# A nanobody against a DUF4325 domain-containing protein

We start with a nanobody that sets all three of its CDR loops against a DUF4325 domain-containing protein. The structures are modeled, so every effect on binding is a prediction rather than a measurement.

Target: MSKLKYDFAKEFTDTPGPRYKKLGSFSGEEFREILRDLLKRYEKIEIDGSGIRSSFSPSFLSEAFSPLCQEMGEEYFFDRVSLISSKNPKLKEKFEFYSKNLQ

Starting nanobody: EVQLVESGGGLVQPGGSLRLSCAASDYTVIIYRMGWYRQAPGKGREFVAAITYGGSTNYADSVKGRFTISRDNSKNTVYLQMNSLRAEDTAVYYCAAARGSSTRFDYWGQGTQVTVSS

Structure prediction before any mutation:
């Protein structure tokens, strides 16, 4: 079983960006592309968001995660992917909400 | 640890073309940025081009319109298509890579020689 603990701030950005690549750097769209490729390599991916200096917006979360959640189905997607933060215990709930709800 | 291996260098006449490749190996996560630098004899290392995972590119003014950077994310390989080569482009070309958080390139290849001469 291959599991990845992904340090979001180190590997991607400490300031999550807008919904789409055309709107700015470090977008939800760009992170979705990264996550899709990571899912080809690892069975489980725990994304650690503790290192960010800002917050994960609804538009970022929806764009990064909702298309994959729809493609894979909720049960399978959440078995393989989680987003957590030691600084923000509510992040997991927000992640699950926006993964299921395109906003 | 990321290891970078360049290929594609050589001798070419002015106005000619070369395509450089750089494959990244021995890594466990996605490499966010890849790029090319060059160093001519007696000069400092100079930025040439860079590309992010999502495809955003940046070029030195001296190569805009002549060089094109691209990448194949499935192979973690970056390419530099060099057209309309000039004597001034003669240098050792280095592949470079960085994680998203880095303000500098953290990983470097050993370099490949490009020589533009009659």
């Amino acid at each position: 079983m291959s599991k990845l603990k992904y340090d979001f701030a180190k590997e991607f950005t400490d300031t999550p960006g807008p919904r789409y690549k055309k709107l700015g750097s470090f977008s939800g769209e760009e992170f979705r592309e990264i996550l899709r490729d990571l899912l080809k390599r690892y069975e489980k991916i725990e994304i650690d968001g503790s290192g960010i200096r800002s917050s994960f917006s609804p538009s970022f979360l929806s764009e990064a995660f909702s298309p994959l959640c729809q493609e894979m189905g909720e049960e399978y997607f959440f078995d393989r992917v989680s987003l957590i933060s030691s600084k923000n215990p509510k992040l997991k709930e927000k992640f699950e909400f926006y993964s299921k709800n395109l906003q | 640890e990321v290891q970078l291996v360049e290929s594609g260098g050589g001798l070419v006449q002015p106005g000619g073309s070369l395509r450089l490749s750089c494959a990244a190996s021995d890594y466990t996560v996605i490499i966010y940025r890849m790029g090319w630098y060059r160093q001519a004899p007696g000069k400092g290392r100079e930025f040439v081009a860079a590309i992010t995972y999502g495809g955003s590119t940046n070029y030195a003014d001296s190569v805009k319109g002549r060089f094109t950077i691209s990448r194949d994310n499935s192979k973690n390989t970056v390419y530099l298509q060099m057209n309309s080569l000039r004597a001034e482009d003669t240098a050792v070309y280095y592949c470079a890579a960085a994680r998203g958080s880095s303000t500098r390139f953290d990983y470097w290849g050993q370099g490949t020689q490009v020589t533009v001469s009659s």

Numbering runs sequentially along each chain, without an antibody scheme. In CDR1, Y27 through I30 lie along target L4, I34, L38, R41 and Y42, while Y32 sits among target F12, F26, E30 and I34. CDR2 meets the helical stretch from target E30 to D37, and CDR3 runs beside target K10 and E11. Each step mutates the nanobody leading so far, which we call the reference.

## CDR1 and its neighbors

We begin with T28E and R99M. In CDR1, T28 hydrogen-bonds through its backbone to target Y42. In CDR3, R99 lies against target K10 and forms a salt bridge with E11. Compared with the reference, the pair is predicted to reduce affinity. No reliable pose emerges, so lost charge pairing is only a possible explanation.

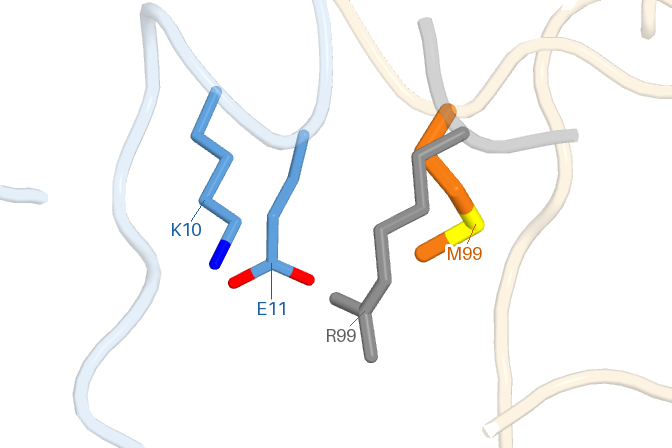
R99M beside target K10 and E11, with the old side chain gray, the new one orange and target residues blue. Throughout, dashed lines are the polar contacts of just the one model drawn; the discussion ignores those that don't recur across predictions.

Step two combines T28F, V29W and Y32H. V29 rests on target L4, and Y32 adds a hydrogen bond with target E30 to its nonpolar contacts. Engineered into the reference, these mutations loosen predicted binding sharply. The pose is uncertain, but the added bulk may crowd CDR1, and histidine may fill tyrosine's space poorly.

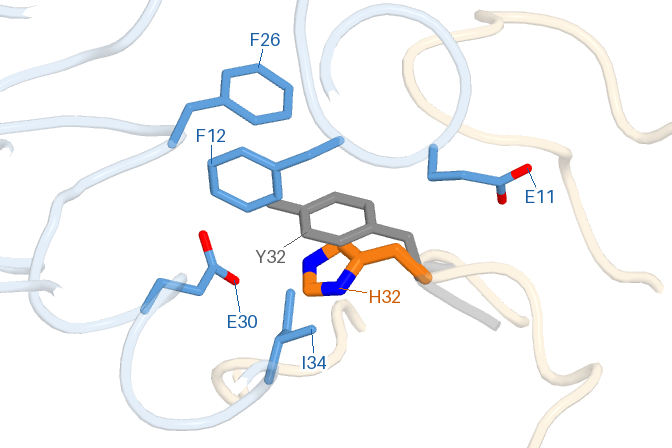
Y32H laid onto the earlier pose, with target E11, F12, F26, E30 and I34.

Next come I30P and T52S. I30 leans on target I34 and L38, while T52 in CDR2 only grazes target E30. For this variant, we compute a large gain in affinity. P30 keeps those contacts and adds target D37, S52 hydrogen-bonds to target E30, and V29 reaches target Y6 and L38, although Y53 loses a hydrogen bond to target D37. Proline may stiffen the loop and serine may orient its hydroxyl more easily, but we cannot divide the credit. Both carry forward.

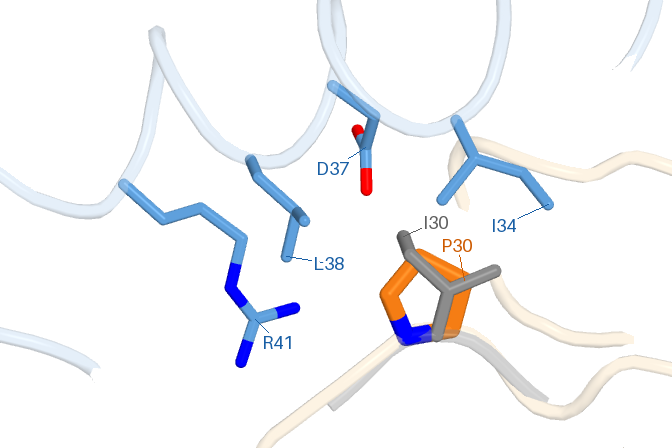
I30P with target I34, D37, L38 and R41.

## CDR2 and the CDR3 tip

Step four makes S52T, Y53F and G54S. S52 and the G54 backbone both hydrogen-bond to target E30, and Y53 covers target E33 and I34. The trio is predicted to leave affinity about the same. T52 loses its bond, S54 makes one to target E30, and F53 extends to target D37, so gains and losses may cancel. The reference stays.

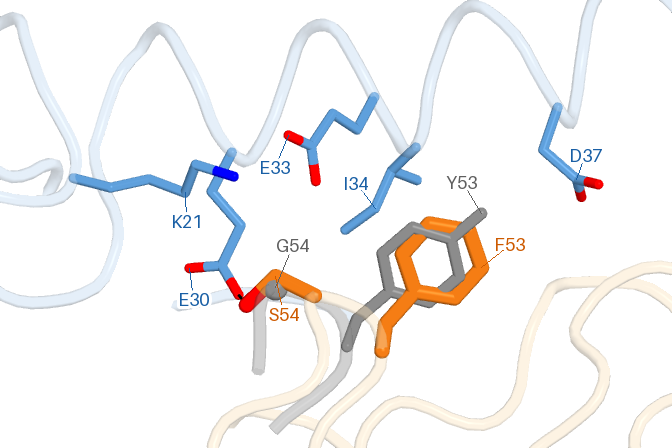
Y53F and G54S with target K21, E30, E33, I34 and D37.

Now we take Y53F with S101I and R104E. Y53 still covers target E33 and I34, S101 touches target T13 and F26 and pairs backbones with F12, and R104 has no lasting contact. These mutations tighten predicted binding. F53 adds target D37, I101 meets target D14 and pairs backbones with K10, and the G54 backbone reaches target K21, though R99 loses its salt bridge. Broader packing may explain the result, and all three enter the reference.

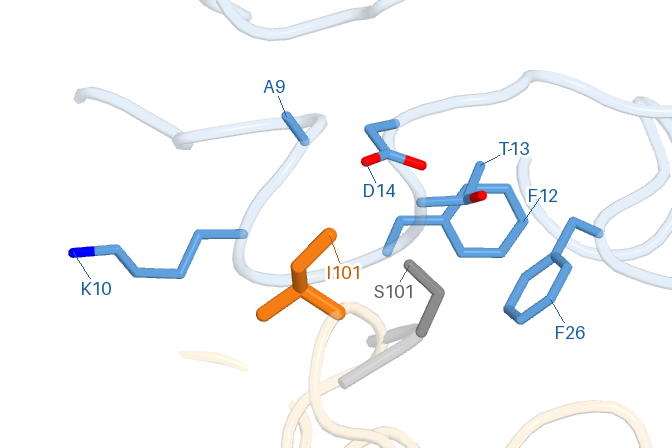
S101I with target A9, K10, F12, T13, D14 and F26.

Step six pairs Y32W with R99P. Y32 occupies its site by target F12 and F26, and R99 lies along target K10 and E11. The computed result is a large loss in affinity, with no dependable pose. Tryptophan may fit the site poorly, and proline may distort the CDR3 backbone.

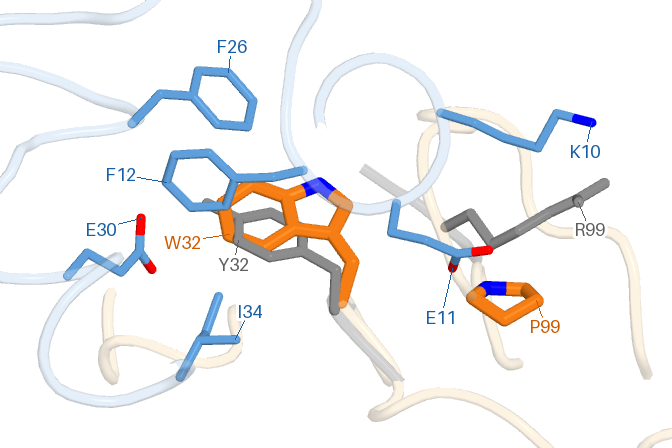
Y32W and R99P laid onto the earlier pose, with target K10, E11, F12, F26, E30 and I34.

Then come S56D, I101S and T103R. Of the old residues, only I101 holds steady contacts, with target K10 and D14. Against the reference, this set is predicted to enhance affinity. S101 keeps the backbone pairing and adds a hydrogen bond to the target K10 backbone, and R99 regains its salt bridge. D56 merely brushes target S25, and R103 makes no stable contact. A small polar residue plausibly suits this backbone edge, though its effect is not isolated. We carry all three forward.

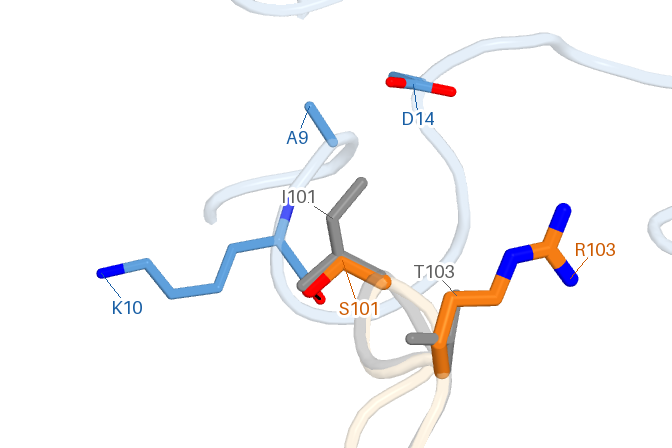
I101S and T103R with target A9, K10 and D14.

## Around target F12 and E30

Step eight introduces Y32L, G54K and G100I. Y32 bonds to target E30, the G54 backbone to target K21 and E30, and the G100 backbone to that of target E11. Together the mutations greatly loosen predicted binding, and the complex cannot be placed with confidence. Leucine lacks tyrosine's ring and hydroxyl, and long or branched side chains may not fit where the glycines approach the target.

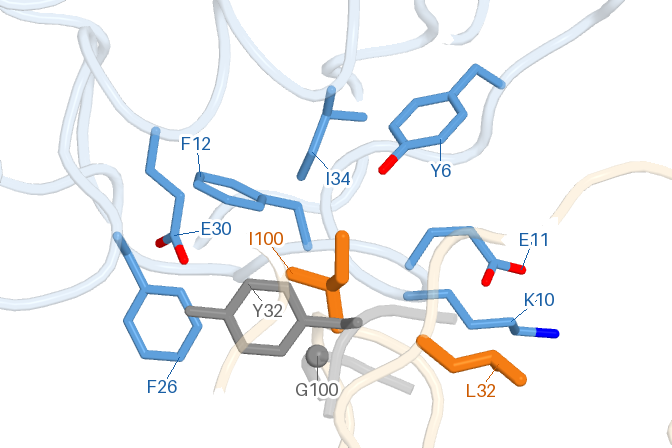
Y32L and G100I laid onto the earlier pose, with target Y6, K10, E11, F12, F26, E30 and I34.

We turn to R33G, F53Y and D56S. The nanobody's R33 and D56 lightly touch target F26 and S25, respectively, while F53 spans target E33, I34 and D37. Here we compute a large drop in affinity. G33 has no steady contact, Y53 gives up target D37, and the backbone bonds from G54 to target E30 and from G100 to target E11 disappear. Perhaps R33 supports the loops in a way its slight contact does not reveal.

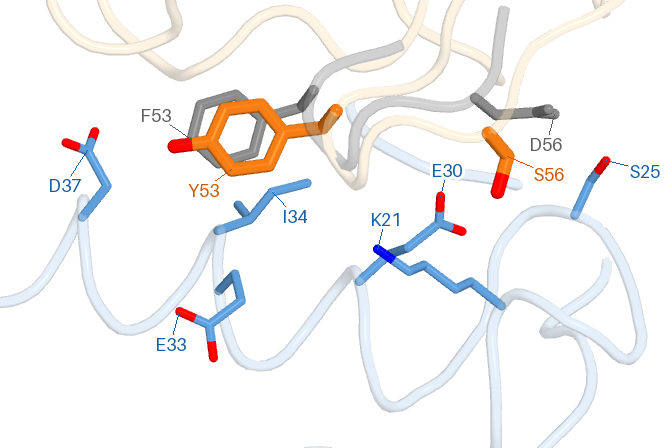
F53Y and D56S with target K21, S25, E30, E33, I34 and D37.

Step ten changes CDR1 with T28E, V29T and Y32S. T28 bonds to target Y42, V29 nestles against target L4, Y6 and E11, and Y32 sits between target F12, F26, E30 and I34. The set is predicted to reduce affinity greatly. E28 keeps the backbone bond and T29 gains a hydrogen bond to target E11, but S32 loses all of tyrosine's contacts and only skims target E11. That emptied site is the likeliest cause.

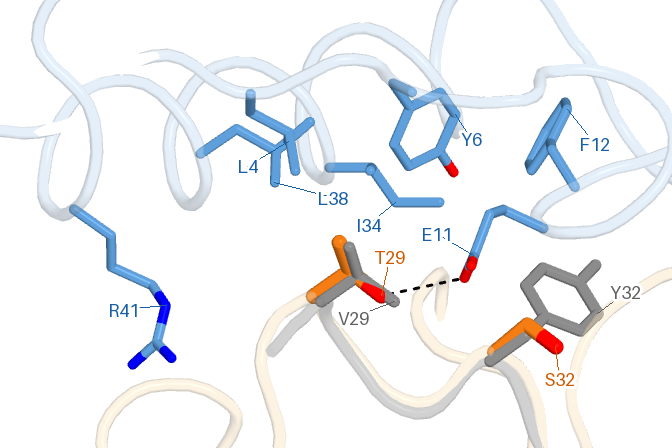
V29T and Y32S with target L4, Y6, E11, F12, I34, L38 and R41.

Next are Y32N, S52T and G54Y, all at residues that hydrogen-bond to target E30. Built into the reference, they weaken predicted binding severely. With no trustworthy pose, we can only suspect that they disrupt the cluster of bonds around that carboxylate.

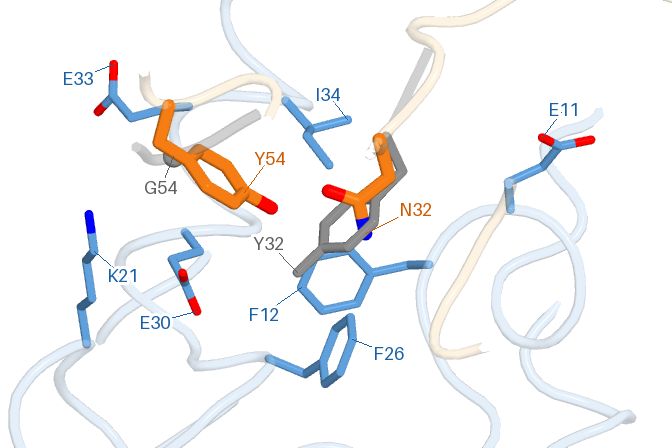
Y32N and G54Y with target E11, F12, K21, F26, E30, E33 and I34.

Step twelve brings in charges with V29D, G54E and D56K. V29 touches target L4, Y6 and E11, G54 bonds to target K21 and E30, and D56 skims target S25. We compute a steep loss in affinity, and the pose is unresolved. Aspartate would put a charge on a largely nonpolar patch, and glutamate could repel target E30.

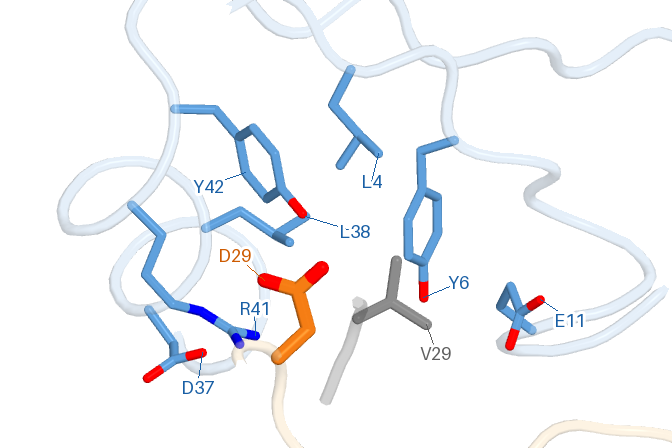
V29D laid onto the earlier pose, with target L4, Y6, E11, D37, L38, R41 and Y42.

## Along the loop backbones

Now consider F53Y, G54A and S101Y. F53 covers the target helix from E33 to D37, G54 bonds to target K21 and E30, and S101 holds the target K10 backbone. This combination is predicted to reduce affinity substantially. Y53 loses target D37, A54 retains target E30 but not K21, and S52 loses its bond to target E30. Y101 pairs with the target F12 backbone instead of K10. The extra bulk seems to shift both loops.

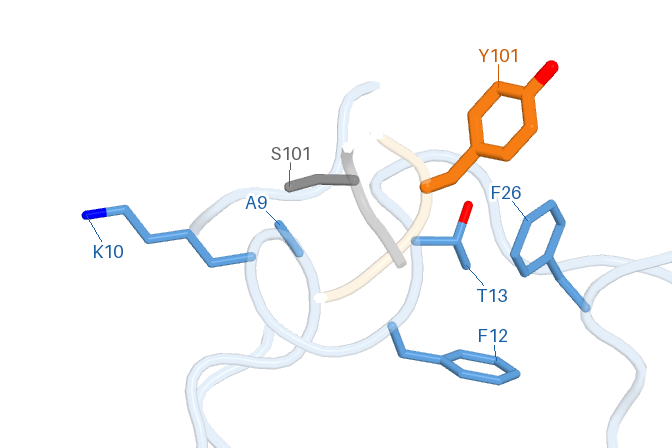
S101Y with target A9, K10, F12, T13 and F26.

Step fourteen is Y32I with G100F. Y32 contacts target F12, F26, E30 and I34, and G100 pairs backbones with target E11. These mutations loosen predicted binding drastically and leave the docking uncertain. Isoleucine cannot supply tyrosine's hydrogen bond, and a ring at position 100 may push CDR3 away.

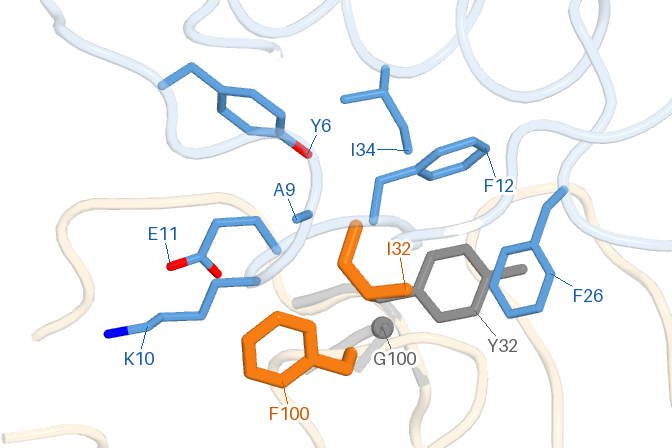
Y32I and G100F laid onto the earlier pose, with target Y6, A9, K10, E11, F12, F26 and I34.

Within CDR3, R99Q and S101V replace the salt bridge partner of target E11 and the serine bonded to target K10. The computed outcome is a large loss in affinity, without a credible pose. Losing both polar contacts could matter, yet step five improved with I101 and no salt bridge, so the explanation is incomplete.

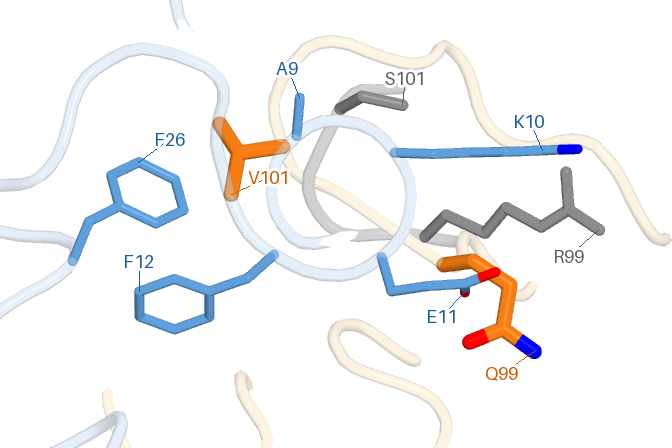
S101V and R99Q with target A9, K10, E11, F12 and F26.

Step sixteen combines Y27K, G54E and G100D. Y27 grazes target R41, while the glycines make backbone bonds to target K21, E30 and E11. The variant is predicted to bind far more weakly, and its placement is unreliable. Each new charge could face a like one: K27 near target R41, E54 near target E30, and D100 near target E11.

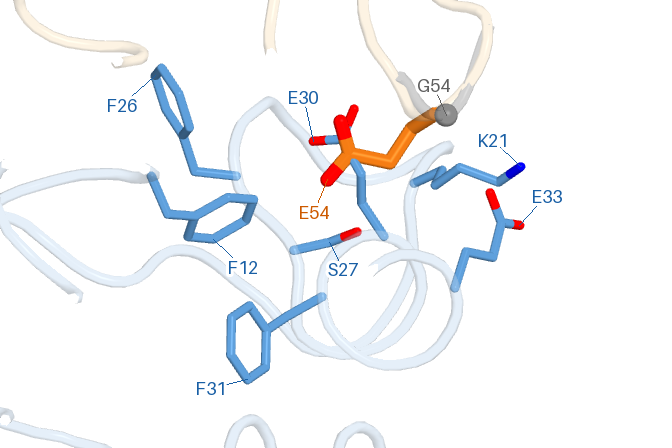
G54E laid onto the earlier pose, with target F12, K21, F26, S27, E30, F31 and E33.

Next we have T28S, Y32I and G54L. T28 bonds to target Y42, while Y32 and G54 both bond to target E30. In the reference, these mutations loosen predicted binding heavily. S28 keeps its bond, but I32 retains only target F12 and F26. L54 presses against target K21, E29, E30 and E33 without glycine's hydrogen bonds, and S52 loses its bond too. Nonpolar contact apparently cannot replace the polar network at target E30.

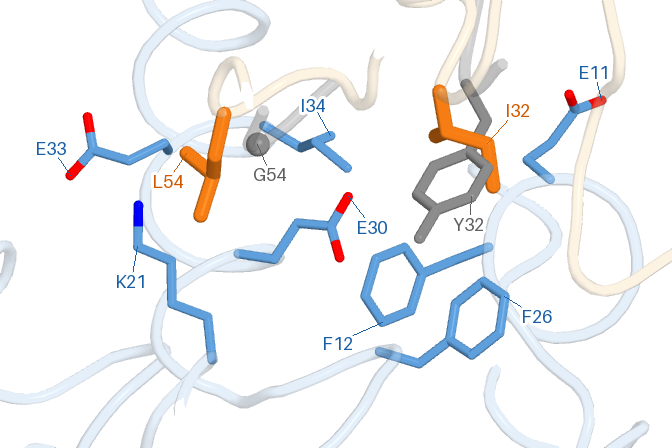
Y32I and G54L with target E11, F12, K21, F26, E30, E33 and I34.

Step eighteen makes S52T and G54S, where S52 bonds to target E30 and G54 to target K21 and E30. We compute a large loss in affinity. T52 only grazes target E30, and S54 bonds to it but no longer to target K21. These mutations were tolerated in step four, but there they came with Y53F, and that reference had no bond to target K21 to lose. Their cost appears to depend on the background.

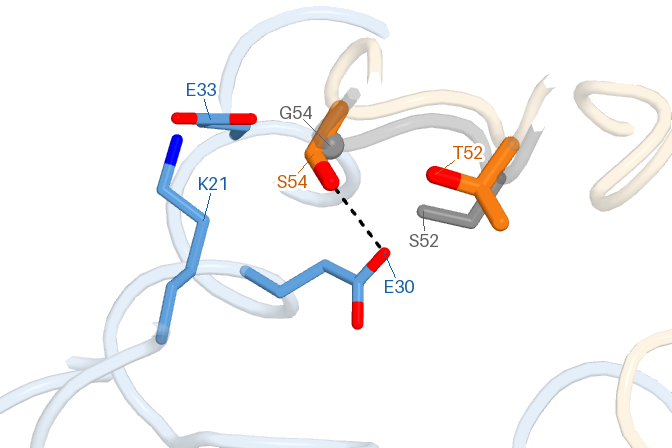
G54S and S52T with target K21, E30 and E33.

## The whole interface

The best design overall comes from step seven. It carries I30P, T52S, Y53F, S56D, T103R and R104E, has a confidently modeled interface, and is predicted to bind far better than the start.

Final nanobody: EVQLVESGGGLVQPGGSLRLSCAASDYTVPIYRMGWYRQAPGKGREFVAAISFGGDTNYADSVKGRFTISRDNSKNTVYLQMNSLRAEDTAVYYCAAARGSSREFDYWGQGTQVTVSS

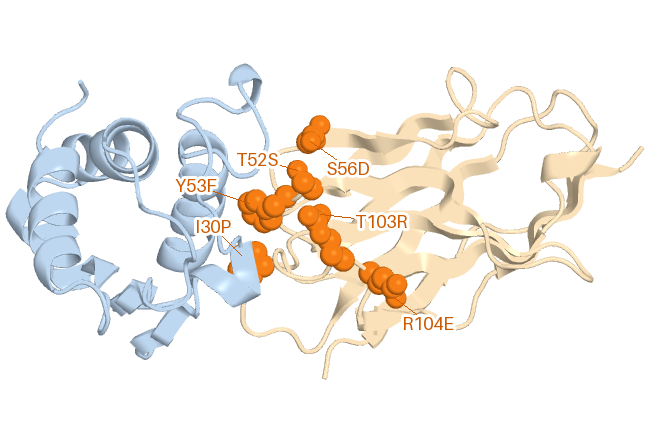
The final complex, with the target pale blue, the nanobody pale orange and side chains that differ from the start as orange spheres.

So what does this target want? Since the mutations always come in groups, we are reading patterns. The predictions favor tyrosine at nanobody position 32, with its ring against target F12, F26 and I34 and a hydrogen bond to target E30. They favor compact nonpolar residues at 29 and 30, valine by target L4 and Y6 and proline by target L38, next to the backbone bond from T28 to target Y42. In CDR2, they favor serine at 52 and glycine at 54 around target E30, with phenylalanine at 53 across the helix. In CDR3, they favor arginine at 99, glycine at 100 and serine at 101 along target K10 and E11. Contacts say little about the value of D56, R103 and E104.

The predictions argue against replacing Y32, putting bulk or charge at either glycine, and trading the hydrogen bonds around target E30 for nonpolar contact.